Client: The target is the SKP1 component dimerisation domain-containing protein from Steinernema hermaphroditum: MASFLQFESNEGHIFHFPTSFAVHSSLLQQMFSDHGFESPEDATKEVIPLFSLDSSTLKHLGEWIKLVNLEEPISEEQLLQNRYTVGLPQEEEDLFESLDRADLSKLIVAAYFFECGLLTENLIKYVHSRLEGLSSEQMTQWLGLEDDKKRPMTEENEEGDLKRRRA

My starting design is a 70-residue minibinder: MSSRELSYDLAVILIEFNVLPEASDEEREEAKRLLREALEEAESGSPSAPKSLARVRRRLREIRARLARR

In silico complex, binder last:
């Protein structure tokens, strides 16, 4: 029988993620150790409040969790080796592509909050694919890093031409 | 540093920027300026681009360490 952890968004909504997700989150591992739980299954009776994460972000995290095999642990060293040699699975790329920049940024923050190296590395691969071939001005625009006083971006790539970027 | 490694370094930096909202305005603007300069150097093929990117990453690490002490 699958076990699920319960998370409460900052809007009060409850989300259920499999206990296998906790194996990939250094934050949750530390939290369970601090509370004396011997395994994630011991924490399934608790509701874990997430004061900094909204419901849309937890929805998208839940969608990502359904796409990946979380049953196998992976070391930080293996994640780094995979960065240059293992491509981003198409299903994960499609999910990230479906997010507008605000939602993508929030999912990145969630990956960092949970210290979920697998999600973080896959987001790096996605961002790398979006940056390929862009000029410095185009990268600045994509990142929202423009100075508030600067002129509007030129039109070289504003159409959101995602079709030209490889997955 | 290969071109592929350089572009992955950029992606890492950009992920790290998404966690800067708690930094001061001054820290954020400094980090943005350093990144814009590094991006221009990387685009032009400047041999200093890897060092400029390393400076951005170092600054981001310093900011995160300061915030963690609060």
């Amino acid at each position: 029988m699958a076990s699920f952890l319960q998370f409460e968004s900052n809007e009060g909504h409850i989300f259920h993620f499999p206990t296998s997700f906790a194996v990939h989150s250094s934050l949750l591992q530390q939290m369970f150790s601090d509370h004396g739980f011997e395994s994630p299954e011991d924490a399934t009776k608790e509701v874990i409040p997430l004061f900094s994460l909204d419901s849309s972000t937890l929805k998208h995290l839940g969608e990502w969790i359904k796409l990946v095999n979380l049953e196998e642990p992976i070391s930080e060293e293996q994640l780094l080796q995979n960065r240059y040699t293992v491509g981003l699975p198409q299903e994960e790329e499609d999910l990230f592509e479906s997010l507008d920049r605000a939602d993508l940024s929030k999912l990145i923050v969630a990956a960092y909050f949970f210290e979920c190296g697998l999600l973080t590395e896959n987001l790096i691969k996605y961002v790398h694919s979006r940056l390929e071939g862009l000029s410095s001005e185009q990268m600045t625009q994509w990142l929202g890093l423009e100075d508030d006083k600067k002129r509007p971006m030129t039109e070289e790539n504003e159409e959101g031409d995602l079709k030209r970027r490889r997955a | 540093m290969s071109s592929r490694e350089l572009s992955y370094d950029l992606a890492v930096i950009l992920i790290e920027f998404n966690v800067l909202p708690e930094a001061s305005d001054e820290e954020r603007e400094e980090a943005k300026r350093l990144l814009r300069e590094a991006l221009e150097e990387a685009e032009s093929g400047s041999p200093s681009a890897p060092k400029s990117l390393a400076r951005v990453r170092r600054r981001l690490r310093e900011i995160r360490a300061r915030l963690a002490r609060r």

Where does it sit?

Consultant: On a mostly helical site, with hydrophobic target residues such as Ile108, Ile124, Val127 and Met139 alongside Tyr84, Ser105, Tyr112 and His128. The binder's first helix supplies most of the contacts, while its second lies against the target's Ser135 to Leu145 stretch. All structures and effects on binding here are model predictions, not measurements.

Client: What does Tyr8Glu/Leu35Phe/Leu39His do?

Consultant: It scores far below the starting design, which remains the working design. Tyr8, in the first helix, originally lies against the target's Arg83, Tyr84, Ile124, Lys125 and His128, while Leu35 and Leu39, in the second, touch the target's Leu145 and Met139 respectively. The variant has no reliable placement. Losing hydrophobic cover could explain that, but the three effects cannot be separated.

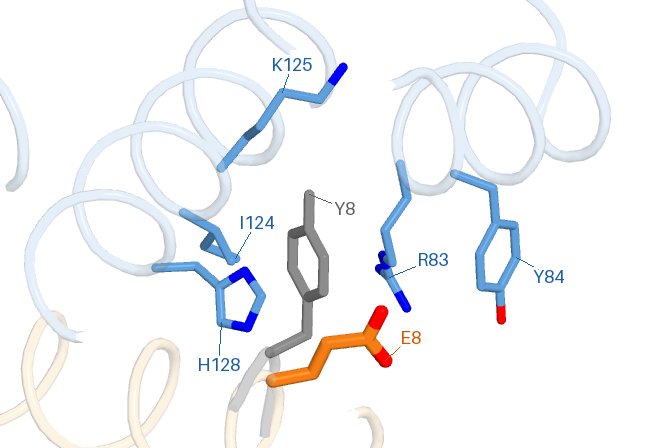
Tyr8Glu near the target's Arg83, Tyr84 and His128, with the old side chain gray, the new one orange and target residues blue. Each close-up shows one of several predicted models, with close polar atoms joined by dashes; the discussion ignores those that don't recur across predictions.

Client: And Ala11Ile/Phe17Lys/Leu39Ser?

Consultant: That is computed to be strongly unfavorable, again without a dependable pose. In the first helix, Ala11 normally fits against the target's Val127 and His128, and Phe17 against its Leu145. Isoleucine may crowd the first spot, while lysine and serine remove hydrophobic surface at the other two.

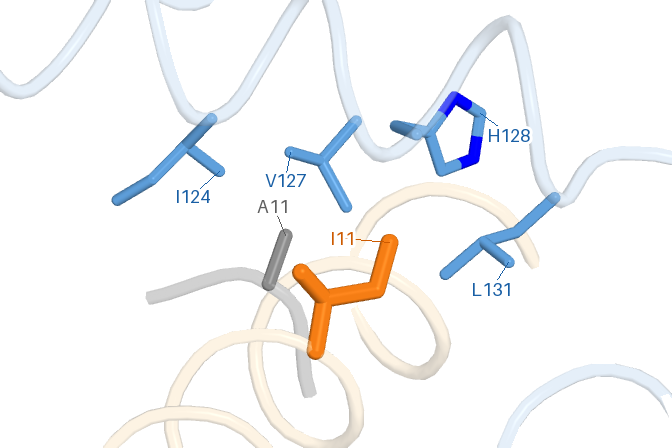
Ala11Ile beside the target's Val127 and His128.

Client: What about Lys32Arg, in the second helix?

Consultant: It scores about level, so lysine stays. Both side chains are long and positively charged, and both rest against the target's Leu145.

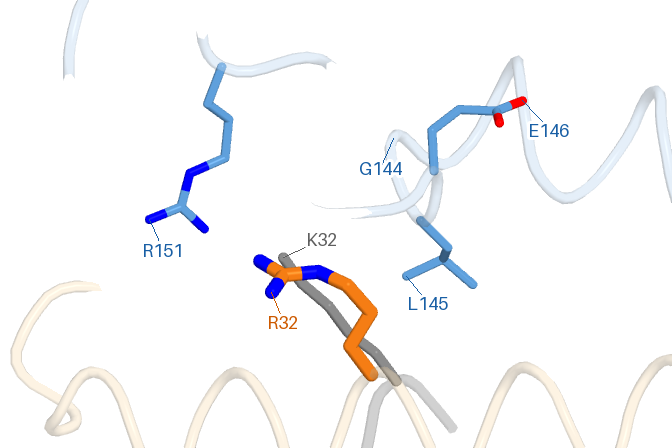
Lys32Arg near the target's Leu145 and Glu146.

Client: How does Leu10Ile, in the first helix, compare?

Consultant: It scores far above the start and becomes the working design. Leucine contacts the target's Met139, whereas isoleucine only grazes Met139 and Leu131. The binder's Asn18 also gains a hydrogen bond to the target's Ser105 backbone. Branching closer to the backbone might help the helix settle, but the contacts alone hardly explain so large a gain.

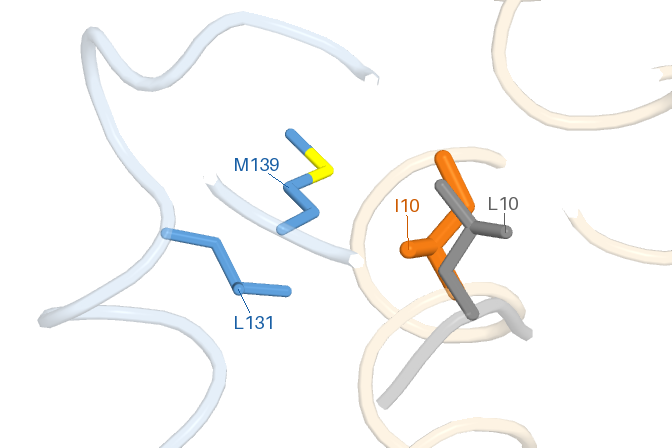
Leu10Ile with the target's Leu131 and Met139.

Client: And Asp9Ser next door?

Consultant: It is computed to be neutral and is not kept. Neither residue holds a lasting contact with the target, so the lost charge apparently matters little.

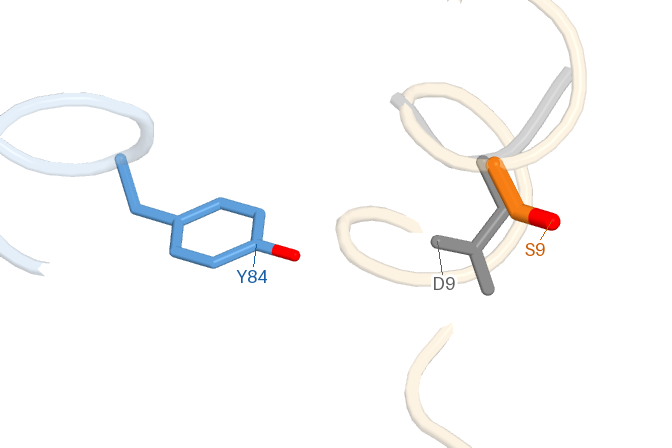
Asp9Ser with the target's Tyr84.

Client: What happens with Tyr8Lys?

Consultant: This single edit scores far below the working design. The tyrosine spans target residues from Arg83 and Tyr84 to Ile124 and His128; with lysine, the model finds no convincing arrangement. A flexible, charged chain probably cannot replace a broad ring there, which also fits the earlier glutamate variant.

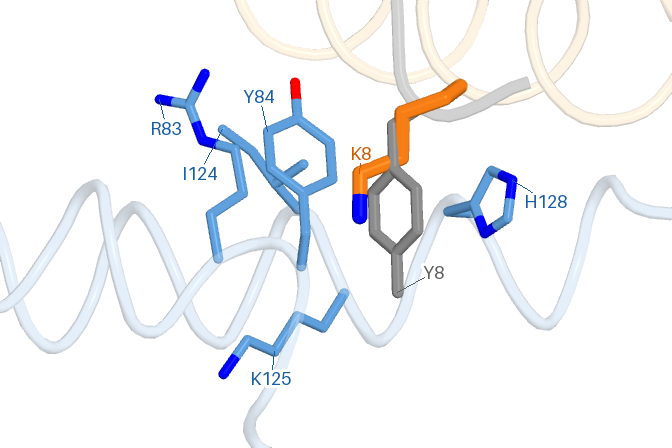
Tyr8Lys among the target's Arg83, Tyr84, Ile124, Lys125 and His128.

Client: And Arg4Lys, near the start of that helix?

Consultant: The prediction is essentially unchanged, and arginine stays. Lysine likewise leans on the target's Tyr84 and hydrogen-bonds to its backbone, so arginine's guanidinium group seems dispensable.

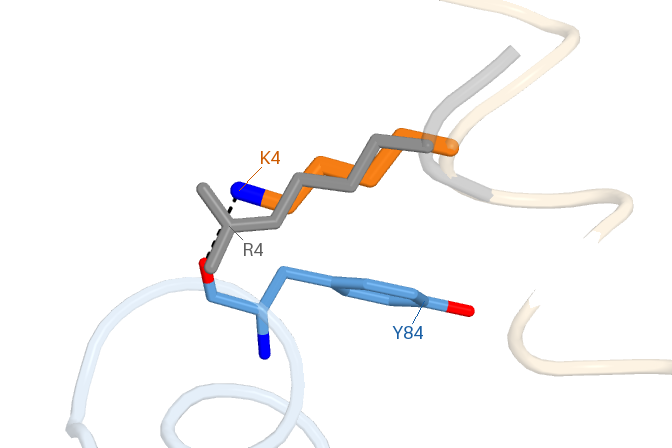
Arg4Lys beside the target's Tyr84.

Client: How about Asn18Gln/Val19Leu/Glu40Arg?

Consultant: The combination is computed to be favorable, and all three edits enter the working design. At the first helix's far end, Gln18 keeps asparagine's hydrogen bond to the target's Ser105 side chain and adds contact with Leu143, though bonds to Arg101 and the Ser105 backbone go. Leu19 retains the target's Val109 and Tyr112 but loses Ile108. Arg40, in the second helix, only brushes the target, as glutamate does. Longer side chains may fit better, but no one edit can take the credit.

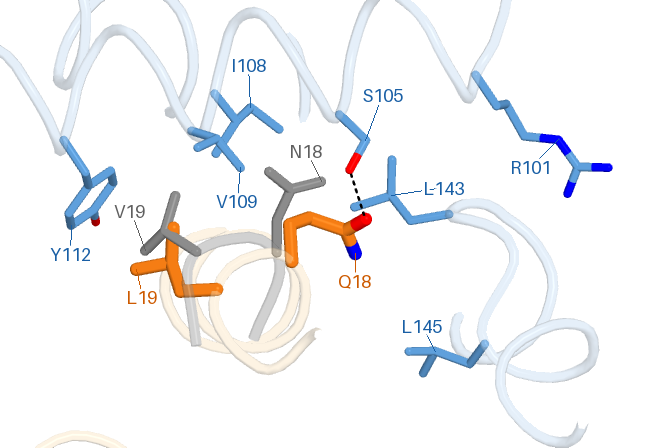
Asn18Gln and Val19Leu near the target's Ser105, Ile108, Val109 and Tyr112.

Client: What does Ile15Val do?

Consultant: It comes out about even, so isoleucine remains. This first-helix residue nestles among the target's Ile108, Tyr112, Leu123, Ile124 and Val127. Valine gives up only Leu123, and the binder's Gln18 gains packing against the target's Ser105. The hydrophobic patch appears to accept a slightly smaller branched side chain.

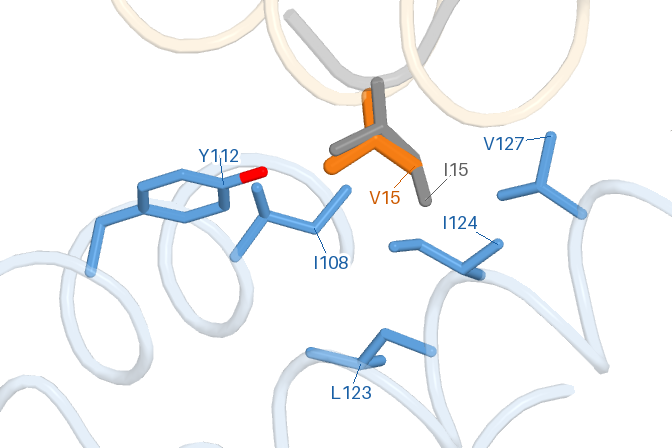
Ile15Val among the target's Ile108, Tyr112, Leu123, Ile124 and Val127.

Client: And Phe17Trp/Gln18Phe/Leu19Trp?

Consultant: It scores far below the working design. Trp17 keeps the contact with the target's Leu145, Phe18 adds Arg101, and Trp19 adds Ile108. However, phenylalanine cannot make glutamine's hydrogen bond to the target's Ser105. That loss, or crowding by three adjacent rings, may outweigh the extra contacts.

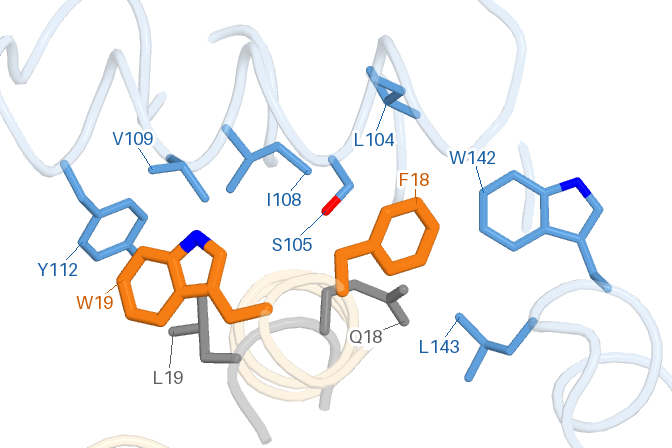
Gln18Phe and Leu19Trp near the target's Ser105, Ile108, Val109 and Tyr112.

Client: Where does Ser7Leu/Ser24Tyr/Glu43Thr land?

Consultant: Roughly level, and it is set aside. In the first helix, Leu7 trades serine's hydrogen bond to the target's His128 for packing against His128, Leu131 and Glu132. Tyr24, in a loop, scarcely reaches the target. Thr43, in the second helix, still touches the target's Ser136 but loses glutamate's hydrogen bond to it. Gains and losses may cancel.

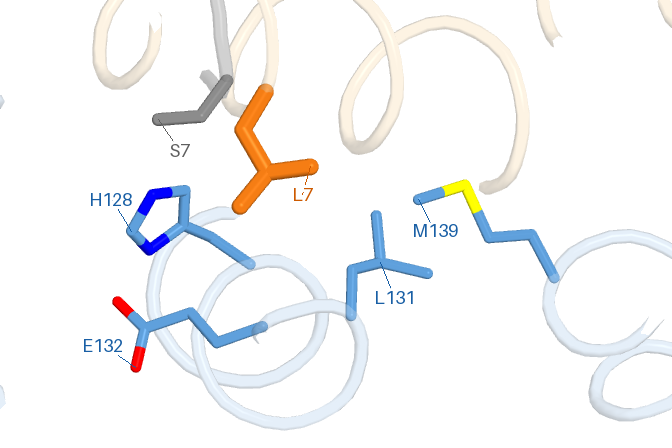
Ser7Leu near the target's His128, Leu131 and Glu132.

Client: And Glu5Val/Asp25Tyr/Arg28Lys?

Consultant: That is computed to be unfavorable. Val5, in the first helix, touches the target's Tyr84 just as glutamate does, and second-helix positions 25 and 28 have no stable target contact before or after. The contacts leave this drop unexplained.

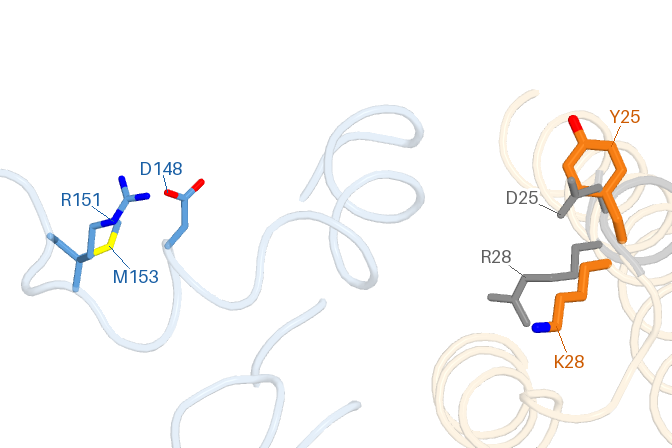
Asp25Tyr and Arg28Lys with the target's Asp148, Arg151 and Met153.

Client: What about Glu5Asp/Ala11Val/Arg36Val?

Consultant: It falls far below the working design, and the binder shifts position. Asp5 loses the target's Tyr84, Val11 adds Ile124, and Val36, in the second helix, loses a faint contact with Thr140. The hydrogen bonds from the binder's Arg4 and Ser7 also disappear. Extra bulk at position 11 may push the helix aside, consistent with the Ala11Ile variant, though neither isolates that position.

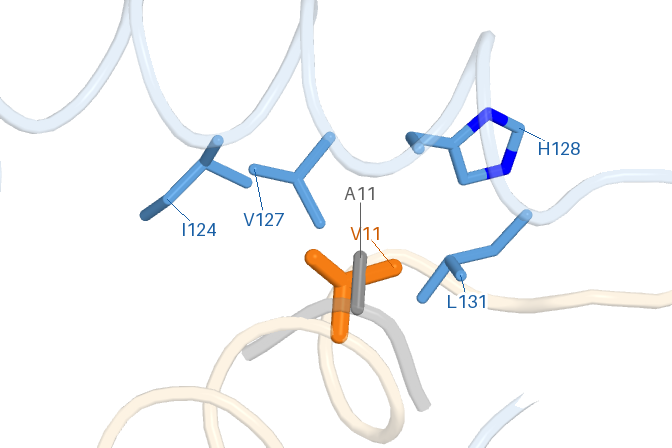
Ala11Val beside the target's Ile124, Val127 and His128.

Client: How does Arg4Thr/Ser7Met/Ala23Gly fare?

Consultant: It scores about the same and is not adopted. Thr4 still touches the target's Tyr84 but loses the backbone hydrogen bond. Met7 exchanges serine's bond to the target's His128 for contact with Leu131 and Met139. Loop position 23 stays clear of the target. Hydrophobic packing again seems able to offset lost polar contacts.

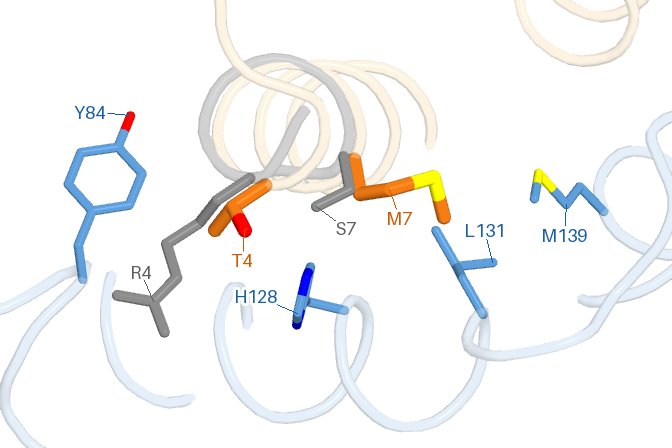
Ser7Met and Arg4Thr near the target's Tyr84, His128, Leu131 and Met139.

Client: And Pro21Gln/Arg36Glu/Leu60Ile?

Consultant: This variant scores above the working design and replaces it. Gln21, in the loop after the first helix, hydrogen-bonds to the target's Ser105, where proline has no steady contact. Glu36 sits against the target's Thr140, which arginine only skims. Position 60, in the third helix, stays off the interface. Either new contact could contribute, but the edits arrive together.

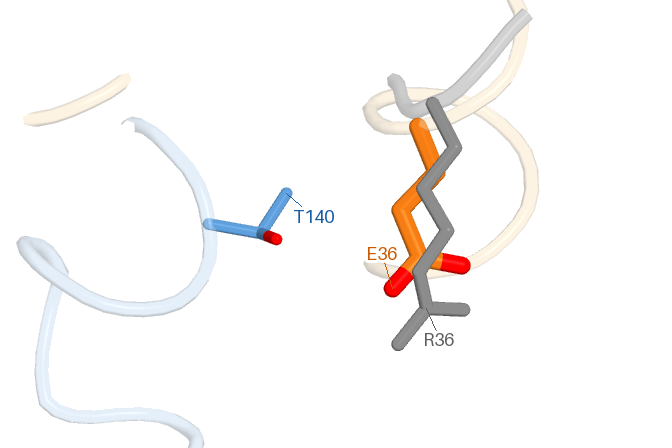
Arg36Glu beside the target's Thr140.

Client: What is the effect of Ser7Ala/Ile15Tyr/Arg40Leu?

Consultant: It is computed to be strongly unfavorable. Ala7 loses the hydrogen bond to the target's His128 with little packing in return, and Leu40 remains peripheral. Tyr15 gains a hydrogen bond to the target's Thr120 but loses Tyr112 and Val127. A long ring with a polar tip may suit this patch poorly, though the other edits could share responsibility.

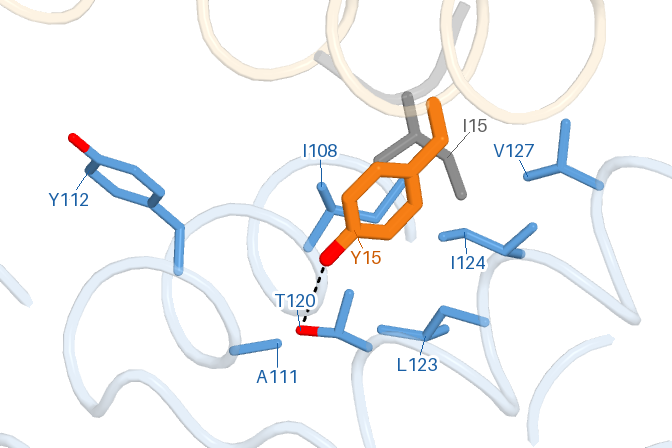
Ile15Tyr among the target's Ile108, Tyr112, Thr120 and Val127.

Client: And Ile15Lys/Phe17Ile/Glu36Ser?

Consultant: It scores far below the working design, with no trustworthy pose. The edits alter Phe17's contact with the target's Leu143 and Glu36's with Thr140, and put a charge where Ile15 meets hydrophobic residues. Burying that charge is a plausible cause, although it is not tested alone.

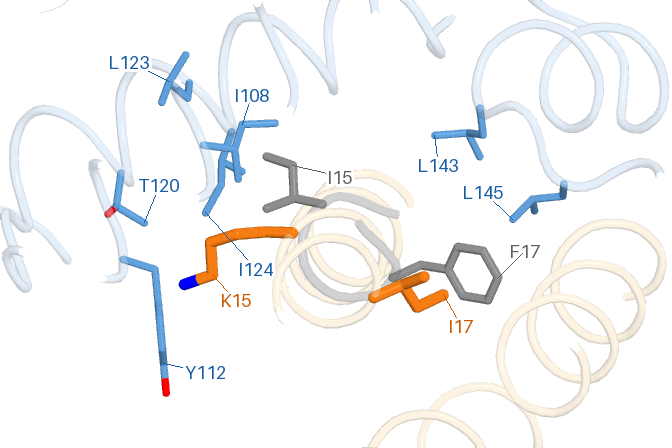
Ile15Lys and Phe17Ile near the target's Ile108, Ile124 and Leu143.

Client: What about Arg4Phe/Tyr8Leu/Leu19Ile?

Consultant: The set is computed to be unfavorable. Phe4 adds the target's His128 to its Tyr84 contact, but Leu8 loses Ile124, and Ile19 keeps Tyr112 while losing Ile108 and Val109. The pose survives, unlike with charged residues at position 8, yet thinner hydrophobic coverage may account for the drop.

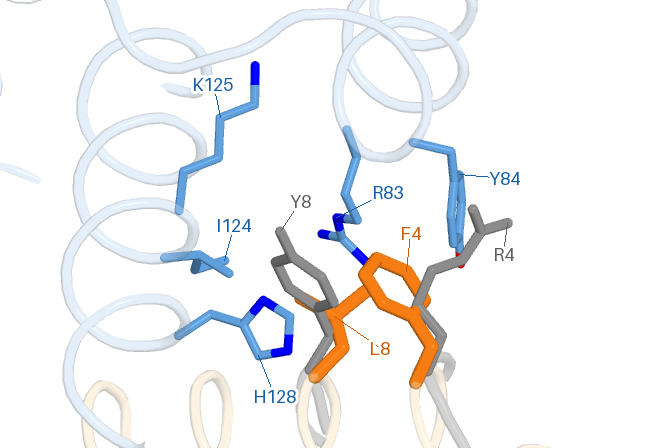
Tyr8Leu and Arg4Phe near the target's Arg83, Tyr84, Ile124 and His128.

Client: Which design is best overall?

Consultant: The one carrying Leu10Ile/Asn18Gln/Val19Leu/Pro21Gln/Arg36Glu/Glu40Arg/Leu60Ile. It scores far above the start, with a confidently predicted interface: MSSRELSYDIAVILIEFQLLQEASDEEREEAKRLLEEALREAESGSPSAPKSLARVRRRIREIRARLARR

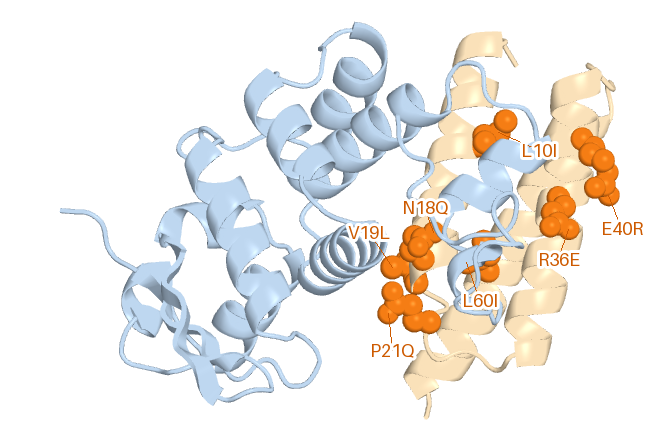
The final complex, with the target pale blue, the binder pale orange and side chains that differ from the start as orange spheres.

Client: So what does this target want from a binder?

Consultant: The predictions favor a first helix with closely fitted hydrophobic side chains. That means tyrosine at 8, bridging the target's Tyr84 and Ile124; small alanine at 11, against Val127 and His128; and isoleucine or valine at 15, in the patch around Ile108. Isoleucine at 10 gives the clearest single-edit gain, for uncertain reasons.

Around that core, the best design uses Gln18 and Gln21 to hydrogen-bond with the target's Ser105, Leu19 to cover Val109 and Tyr112, and Leu14 and Phe17 to meet Leu143. From the second helix, Glu36 touches the target's Thr140, Leu39 its Met139 and Glu43 its Ser136. Binder positions 4, 7, 9 and 32 appear more forgiving.

The predictions argue against charge at 8. Less directly, since those edits come in combinations, they also disfavor extra bulk at 11, lysine or tyrosine at 15, polar residues at 39, and a run of large rings across 17 to 19.